# Substitutions in a minibinder against a DUF3168 domain-containing protein

A proline flanked by two tyrosines marks the site studied here, at the point where a strand runs out into a long loop near a helix. The site belongs to a DUF3168 domain-containing protein from Pseudomonadota, and the sequence used may be one domain of that protein. All structures and binding outcomes below were predicted by computation, and none came from an assay.

Target sequence: MTESQIYSLIGDLAGGQVYPYVVPLNAQGEPSVSPPWVVFTVVSEVFGDTLCGPAEENSTLQIDVYSRTTDEARSIREQVATALESLQFTQLNKTNGYETDTGLYRATLEIQSQQ

Starting binder sequence: SLSPDEQRFAALQQTQIDNLKEVIPAFAEAIENGEDVEDKKRKLAKKMMYYSRIKQRRLEKLQ

Backbone model:
């Protein structure tokens, strides 16, 4: 899976505030957009042990949803999960957090897929 | 040619790169020195997440 592919599926969520890797920053290095927003990170891993052709690639996708409320963060995370169903992921993990510095709730979705 | 979604994403990436170069001088210098942009973004993302967790731990200890 690629960043462009992920963005095509989820880019309209959170009012269009979906960013790869890093949220927009102000001069102080802090987020410059108002919640809710989504940040996603794609990490690719390659297994070189297949006998039938090119090494098979495993990808990990982490999506973090930030909001002023837990309910909104979790709702948007569910919308992300629904939007990504076509990727046929092999493992899905959901976690929650709270960012003390910003006062924001975080809902995280971690997906692994083999393509 | 790029699809509408691909064009939107490319514009977003360029806007993000411009933002990071302006706000983070070390990022701008690294790119000018030929470092890979995507790799630098990933490293920055990890630092921001790790740094945030460290700050949260320190606040918890002070309370």
């Amino acid at each position: 899976m690629t960043e462009s592919q992920i963005y095509s599926l989820i880019g309209d969520l959170a009012g269009g505030q979906v960013y790869p890797y890093v949220v927009p920053l102000n001069a102080q290095g802090e987020p410059s957009v108002s919640p809710p927003w989504v940040v996603f990170t794609v990490v690719s891993e390659v297994f070189g042990d297949t006998l039938c052709g090119p090494a098979e690639e495993n990808s990990t996708l982490q999506i973090d949803v930030y909001s002023r409320t837990t309910d909104e963060a979790r709702s948007i995370r569910e919308q992300v999960a629904t939007a990504l169903e076509s990727l046929q992921f092999t493992q899905l993990n959901k976690t929650n957090g709270y960012e003390t510095d910003t006062g924001l709730y975080r809902a995280t979705l971690e997906i692994q897929s083999q393509q | 040619s790029l699809s509408p979604d691909e064009q939107r994403f490319a514009a977003l990436q360029q806007t993000q790169i411009d933002n990071l170069k302006e706000v983070i001088p070390a990022f701008a210098e690294a790119i000018e020195n030929g470092e890979d942009v995507e790799d630098k973004k990933r490293k920055l993302a990890k630092k921001m997440m790790y740094y945030s967790r460290i700050k949260q731990r320190r606040l918890e200890k002070l309370q």

The binder had 63 residues and two helices. In the starting model, helix 1 ran from the target helix carrying Tyr7, past Pro20, to the loop around Leu25. Helix 2 met target Tyr21, Val22 and the stretch from Tyr98 to Asp101. Each variant was made from, and compared with, the best design so far, called the reference.

Variant 1. Phe27→Leu changed a helix 1 residue that had no lasting contact with the target. For binding to the target, the substitution was predicted to be strongly detrimental, and the starting design remained the reference. The variant could not be placed reliably on the target, a result the starting contacts did not explain.

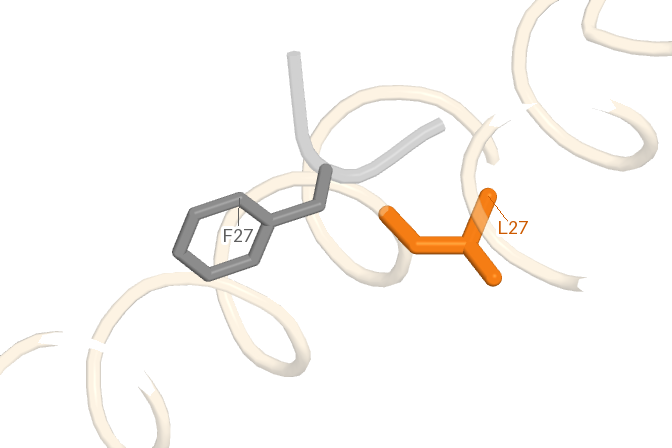
Phe27→Leu is shown with the variant laid onto the earlier pose, the old side chain gray and the new one orange; target residues, blue in the close-ups, are too distant to appear here. In every panel, a dashed line is a polar contact in that particular model; the description keeps to bonds found in a majority of the models.

Variant 2. Arg8→Leu replaced a helix 1 arginine that lay against target Tyr7, hydrogen-bonded to it and to the Gly11 backbone, and formed a salt bridge with Asp12. As far as predicted binding went, the substitution was highly detrimental and was dropped. No dependable binding mode emerged. Leucine has neither a charge nor side-chain hydrogen-bond donors, so it probably could not hold this polar part of the target helix.

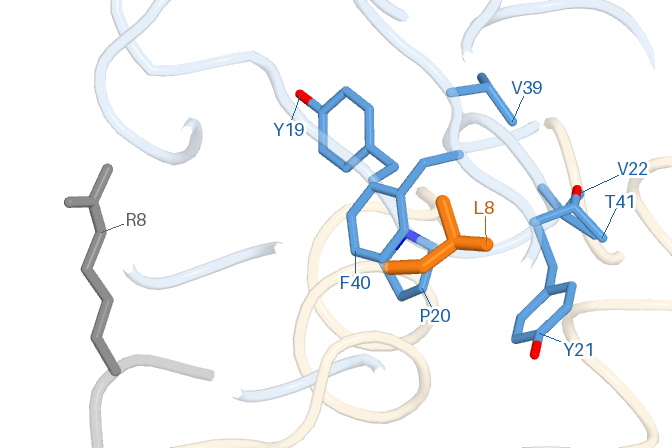
Arg8→Leu is shown with the variant laid onto the earlier pose, alongside target Tyr19 to Val22 and Val39 to Thr41.

Variant 3. Glu6→His/Ala45→Ile altered both helices. Binder Glu6 had only grazed target Ser4, while Ala45 had rested on target Tyr21. With this pair, the binder ranked far below the reference in predicted binding, and neither change was kept. Its position on the target became uncertain. The branched isoleucine may have crowded Tyr21, but its effect could not be separated from that of the histidine.

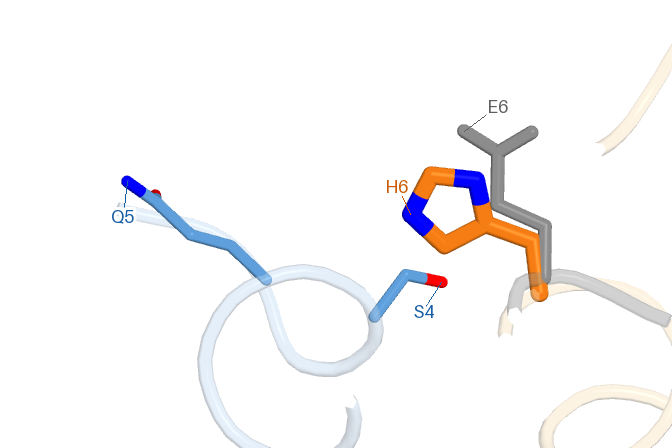
Glu6→His is shown with target Ser4 and Gln5.

Variant 4. Lys41→Met removed a charge from helix 2, where the lysine had brushed target Tyr21 and Val22. Modeling suggested that the binder lost much of its affinity, so the reference stood. No well-defined complex was obtained. Methionine might seem suited to such hydrophobic neighbors, and the lysine's faint contacts did not account for so large an effect.

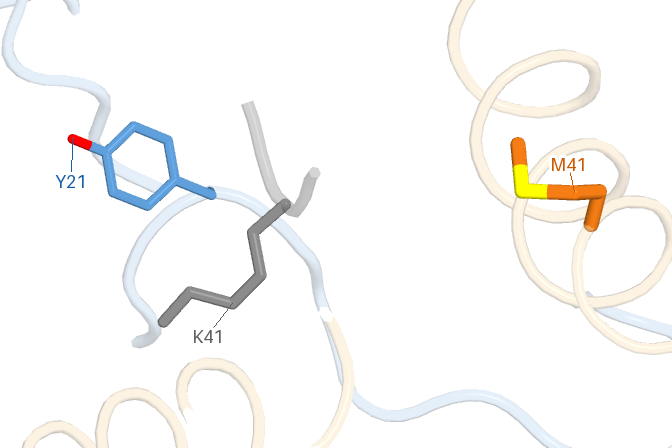
Lys41→Met is shown near target Tyr21, with the variant laid onto the earlier pose.

Variant 5. Leu20→Tyr/Ala45→Met enlarged two side chains facing the target loop. Leu20, in helix 1, had lightly touched target Val22 and Leu25, and Ala45, in helix 2, had sat against Tyr21. For binding, the pair was computed to be severely detrimental and was set aside. The model found no reliable placement. Added bulk may have kept the helices from settling onto the loop, although either substitution could have been responsible.

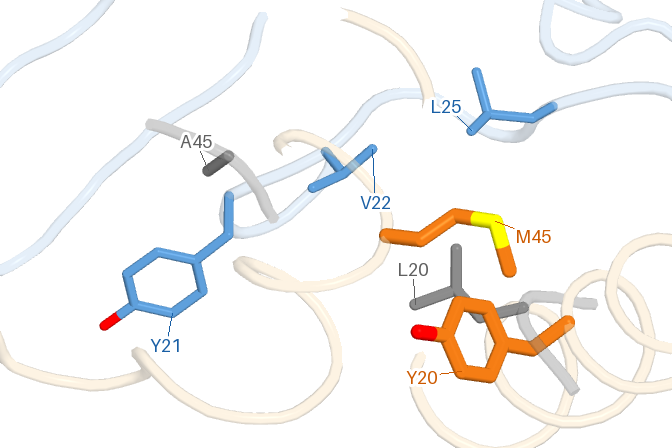
Leu20→Tyr/Ala45→Met is shown with target Tyr21, Val22 and Leu25.

Variant 6. Phe9→Arg exchanged a helix 1 ring that was nestled among target Glu3, Ser4, Tyr7 and Pro20. As far as binding the target went, the prediction was strongly unfavorable, and phenylalanine stayed. The complex was no longer predicted with confidence. A flexible, charged arginine was probably a poor replacement for a flat, nonpolar surface against the tyrosine and proline rings.

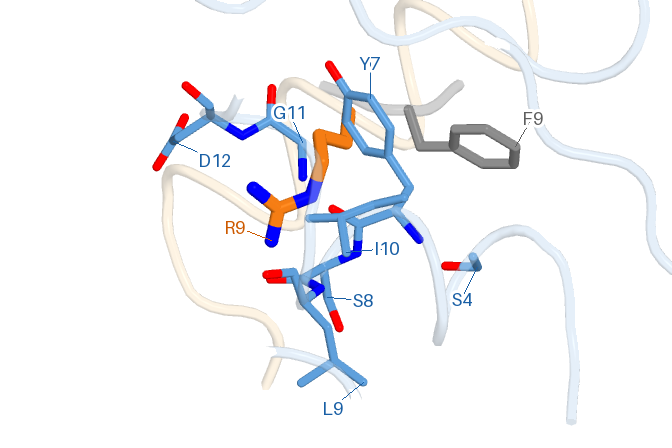
Phe9→Arg is shown with the variant laid onto the earlier pose, alongside target Ser4 and Tyr7 to Asp12.

Variant 7. Phe27→Leu/Lys47→Ala combined the first substitution with a shorter side chain in helix 2. Neither original residue had made a steady target contact. With both changes, the binder ranked far above the reference in predicted binding and became the new reference. It shifted on the target, bringing Leu27 against loop residues Gln28 and Gly29, while Ala47 made no steady contact. Binder Gln16 gained packing with target Pro20, Ala26 met target Ala27, and Lys40 hydrogen-bonded to the Gln28 backbone. Binder Ala45 left Tyr21, and the hydrogen bonds from Arg8 to target Tyr7 and from Ser52 to target Glu99 disappeared. Since Leu27 alone had fared badly, removing the long, charged Lys47 may have permitted an arrangement in which leucine fitted. Lys47→Ala was not tried alone, so the leucine's own contribution remained unknown.

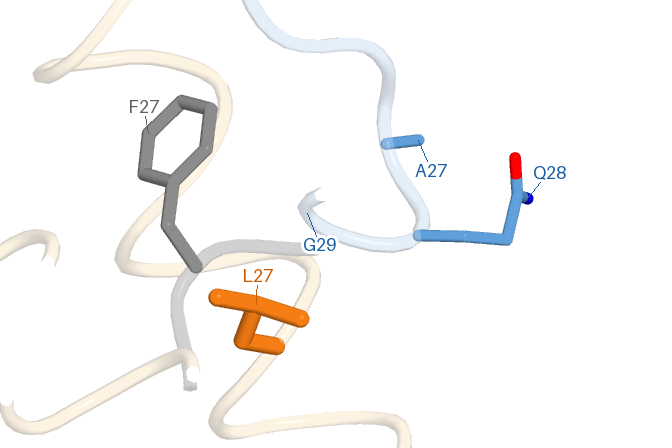
Phe27→Leu is shown with target Ala27, Gln28 and Gly29, with the earlier binder laid onto the variant's pose.

Variant 8. Asn19→Arg lengthened a helix 1 residue that had hydrogen-bonded to the backbone of target Leu25. Modeling suggested that the binder lost affinity, and asparagine was retained. The arginine instead lay on target Pro24 and hydrogen-bonded to Ser32. Elsewhere, binder Arg42 and Lys61 formed salt bridges with target Asp101 and Glu3, respectively, while binder Tyr50 lost its contact with Tyr21. The added interactions apparently did not make up for the original fit against the loop.

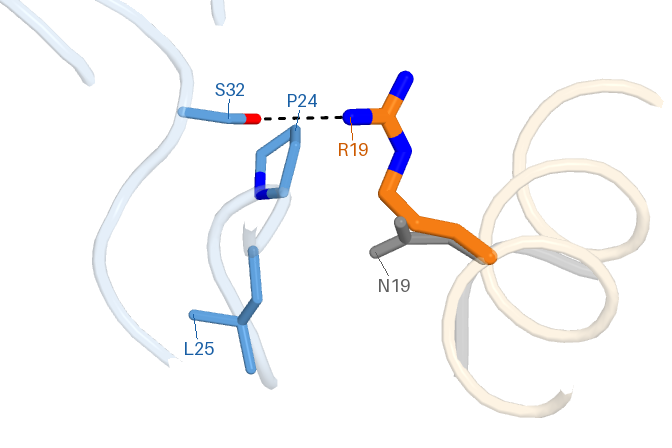
Asn19→Arg is shown with target Pro24, Leu25 and Ser32.

Variant 9. Lys43→Arg conserved the charge of a helix 2 residue that touched target Gly29 and formed a salt bridge with Glu30. For binding to the target, the substitution was predicted to be neutral, and it was not carried forward. Arginine kept both interactions and added hydrogen bonds to the Gln28 and Gly29 backbone. The shared positive charge may have supplied most of what this position could offer.

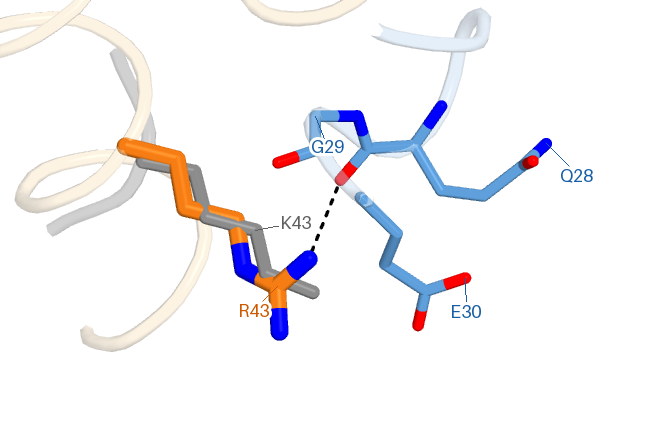
Lys43→Arg is shown with target Gln28, Gly29 and Glu30.

Variant 10. Val23→Tyr put a large ring in helix 1 where valine had leaned on target Leu25. As far as modeled binding went, this was highly detrimental, and valine stayed. No trustworthy pose was found. The space against the loop probably accommodated a compact side chain but not a tyrosine.

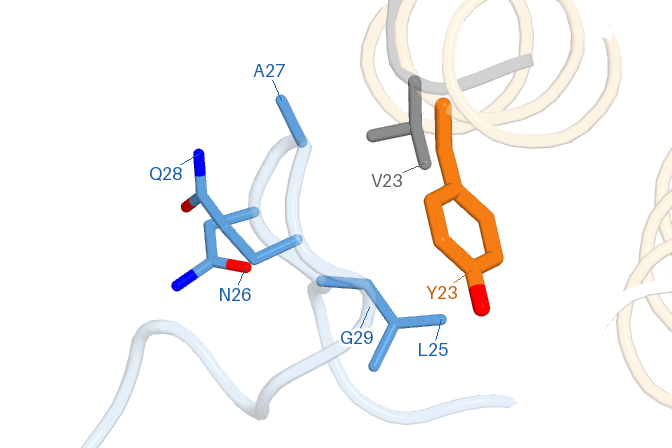
Val23→Tyr is shown with target Leu25 to Gly29.

Variant 11. Thr15→Ala trimmed a helix 1 residue with no persistent target contact. With alanine, the design ranked above the reference as a predicted binder and took its place. Ala15 did not engage the target either, but binder Arg8 regained its hydrogen bond to target Tyr7. Alanine favors helices more than the β-branched threonine does, so it may have steadied the segment carrying binder Leu12 and Gln16.

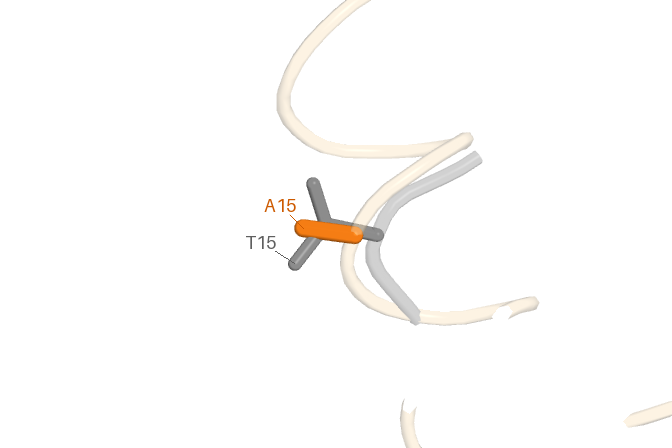
Thr15→Ala is shown with no target residue near enough to draw.

Variant 12. Phe9→Lys/Gln16→Asn changed two helix 1 residues that both touched target Pro20. Phe9 had also contacted Glu3, Ser4 and Tyr7, and Gln16 had hydrogen-bonded to the backbone of Pro20 and Val22. Modeling suggested a large loss of affinity, and the pair was discarded. The binder had no clear placement. Loss of the ring and shortening of the amide could each have loosened the center of the interface, and this variant did not distinguish them.

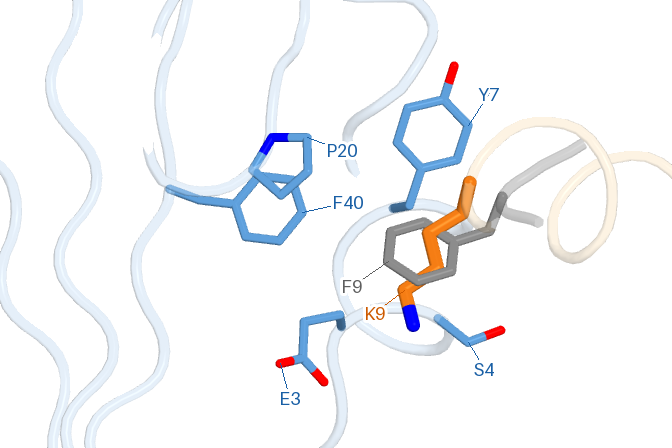
Phe9→Lys is shown with target Glu3, Ser4, Tyr7, Pro20 and Phe40.

Variant 13. Arg58→Phe replaced a residue late in helix 2 that had no stable contact with the target. For binding, the substitution was predicted to be detrimental and was not kept. Phenylalanine found no partner either, so the contacts offered no explanation.

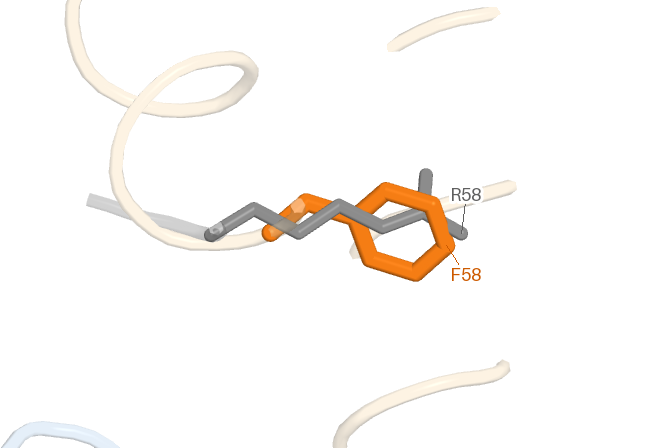
Arg58→Phe is shown with no target residue within drawing range.

Variant 14. Gln16→Asn, now alone, removed one methylene from the side chain that lay on target Pro20 and bridged the Pro20 and Val22 backbone. As far as binding went, it was computed to be strongly detrimental, and glutamine remained. Asparagine kept the hydrogen bond to Pro20 but merely touched Val22. Binder Arg8 lost its bond to target Gly11, and Tyr50 came off Tyr21. New contacts from binder Phe9, Arg42 and Ile54 to target Phe40, Asp101 and Tyr21, respectively, did not compensate. Glutamine's extra length was probably needed to reach both backbone groups at once.

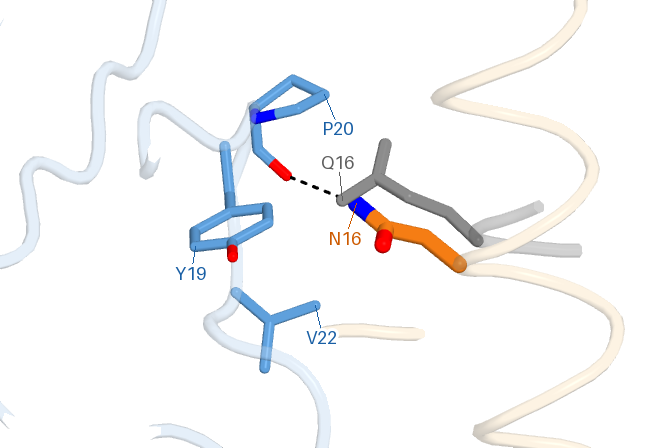
Gln16→Asn is shown with target Tyr19, Pro20 and Val22.

Variant 15. Lys61→Leu changed a residue near the end of helix 2 that made no regular target contact. With leucine, the binder ranked above the reference in predicted binding, and the substitution was carried forward. Leu61 only skimmed target Ser4, but binder Ile54 now packed against Tyr21 and Arg57 against Glu3, while Arg8 lost its hydrogen bond to Tyr7. The benefit may have been indirect, with this end of the helix settling closer to the target.

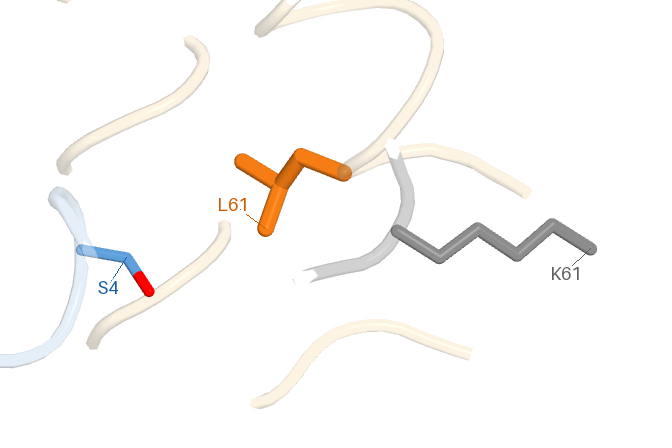
Lys61→Leu is shown with target Ser4.

Variant 16. Lys21→Glu reversed a charge in helix 1, at a position without sustained target contact. Modeling suggested that the binder retained about the same affinity, and the reference was unchanged. Glutamate also stayed out of the interface, which probably explained why either charge was tolerated.

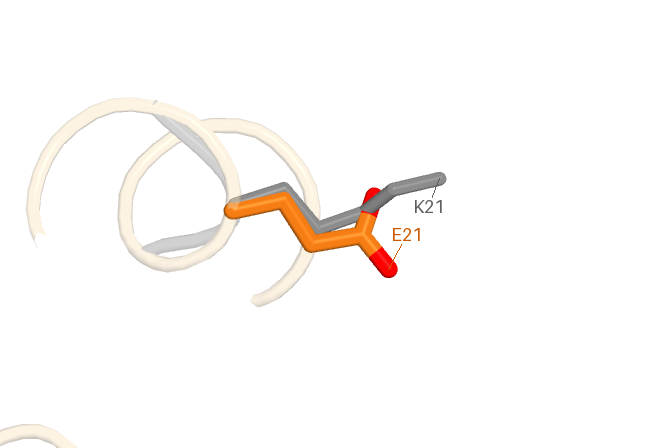
Lys21→Glu is shown with no target residue close enough to include.

Variant 17. Leu20→Tyr, this time alone, enlarged a helix 1 residue in glancing contact with target Leu25. For binding to the target, it was predicted to be detrimental, and leucine was kept. The tyrosine pressed against target Val22 and Leu25, but binder Arg57 lost its packing with Glu3. The ring may have gained local contact at the expense of the fit farther along the interface.

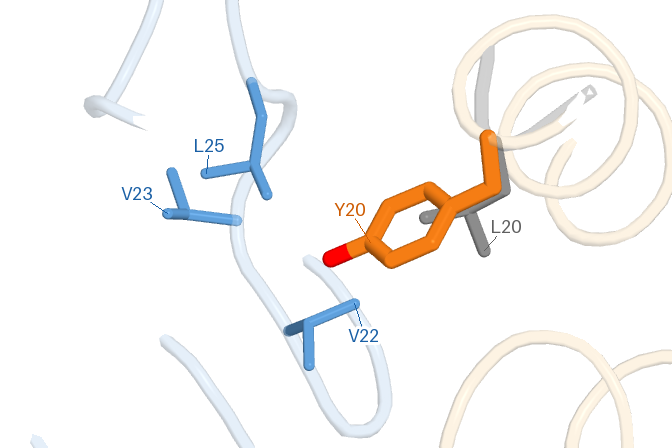
Leu20→Tyr is shown with target Val22, Val23 and Leu25.

Variant 18. Ala26→Ile/Tyr50→Phe changed one residue in each helix. Binder Ala26 had touched target Ala27, and Tyr50 had lain across Tyr21 and Val22. As far as predicted binding went, the pair was neutral and was not adopted. Both new residues kept the same partners. This suggested that position 26 had spare room and that the Tyr50 hydroxyl was dispensable, although opposing effects could have canceled.

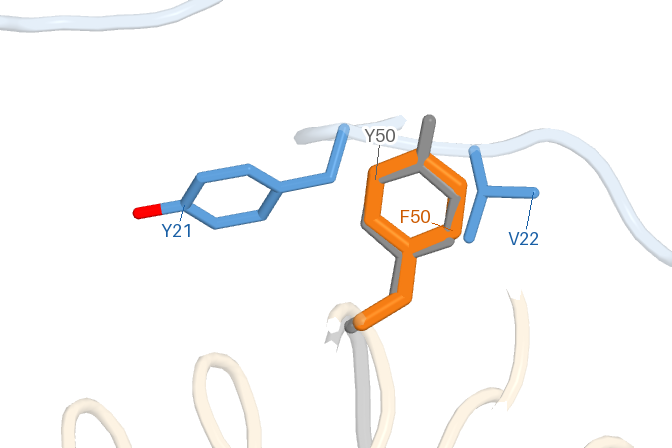
Tyr50→Phe is shown with target Tyr21 and Val22.

The best design overall was variant 15, which carried Thr15→Ala/Phe27→Leu/Lys47→Ala/Lys61→Leu. It ranked far above the start in predicted binding, and its interface was modeled with confidence.

Final binder sequence: SLSPDEQRFAALQQAQIDNLKEVIPALAEAIENGEDVEDKKRKLAKAMMYYSRIKQRRLELLQ

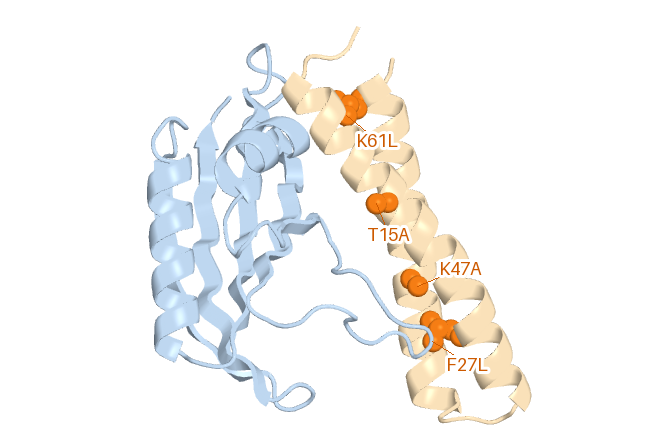
The whole final complex is shown with the target pale blue, the binder pale orange and the side chains that differ from the start as orange spheres.

Against this target, the predictions favored a helix that covered Tyr7 and Pro20 with nonpolar side chains and hydrogen-bonded to the backbone of the adjoining loop. The binder's aromatic Phe9 and aliphatic Leu12 supplied the cover, with the positive Arg8 beside them paired to target Asp12. Amides of the appropriate length suited the backbone: binder Gln16 for target Pro20 and Val22, and Asn19 for Leu25. Along the loop, the preferred design placed a compact Val23 on target Leu25, a ring at position 50 on Tyr21 and Val22, and a positive charge at position 43 by Glu30. Leu27 was favored only in company with Ala47, while Ala15 and Leu61 helped with little or no direct contact.

The predictions argued against putting a positive charge at binder position 9, replacing Arg8 with leucine, shortening Gln16, extending Asn19 to arginine, or placing tyrosine at position 20 or 23. Hydrophobic replacements for Lys41 and Arg58 also fared poorly, as did both pairs that enlarged Ala45 in the starting design. Overall, preserving the fit around target Pro20 and its loop appeared to matter more to predicted binding than adding contacts with larger side chains.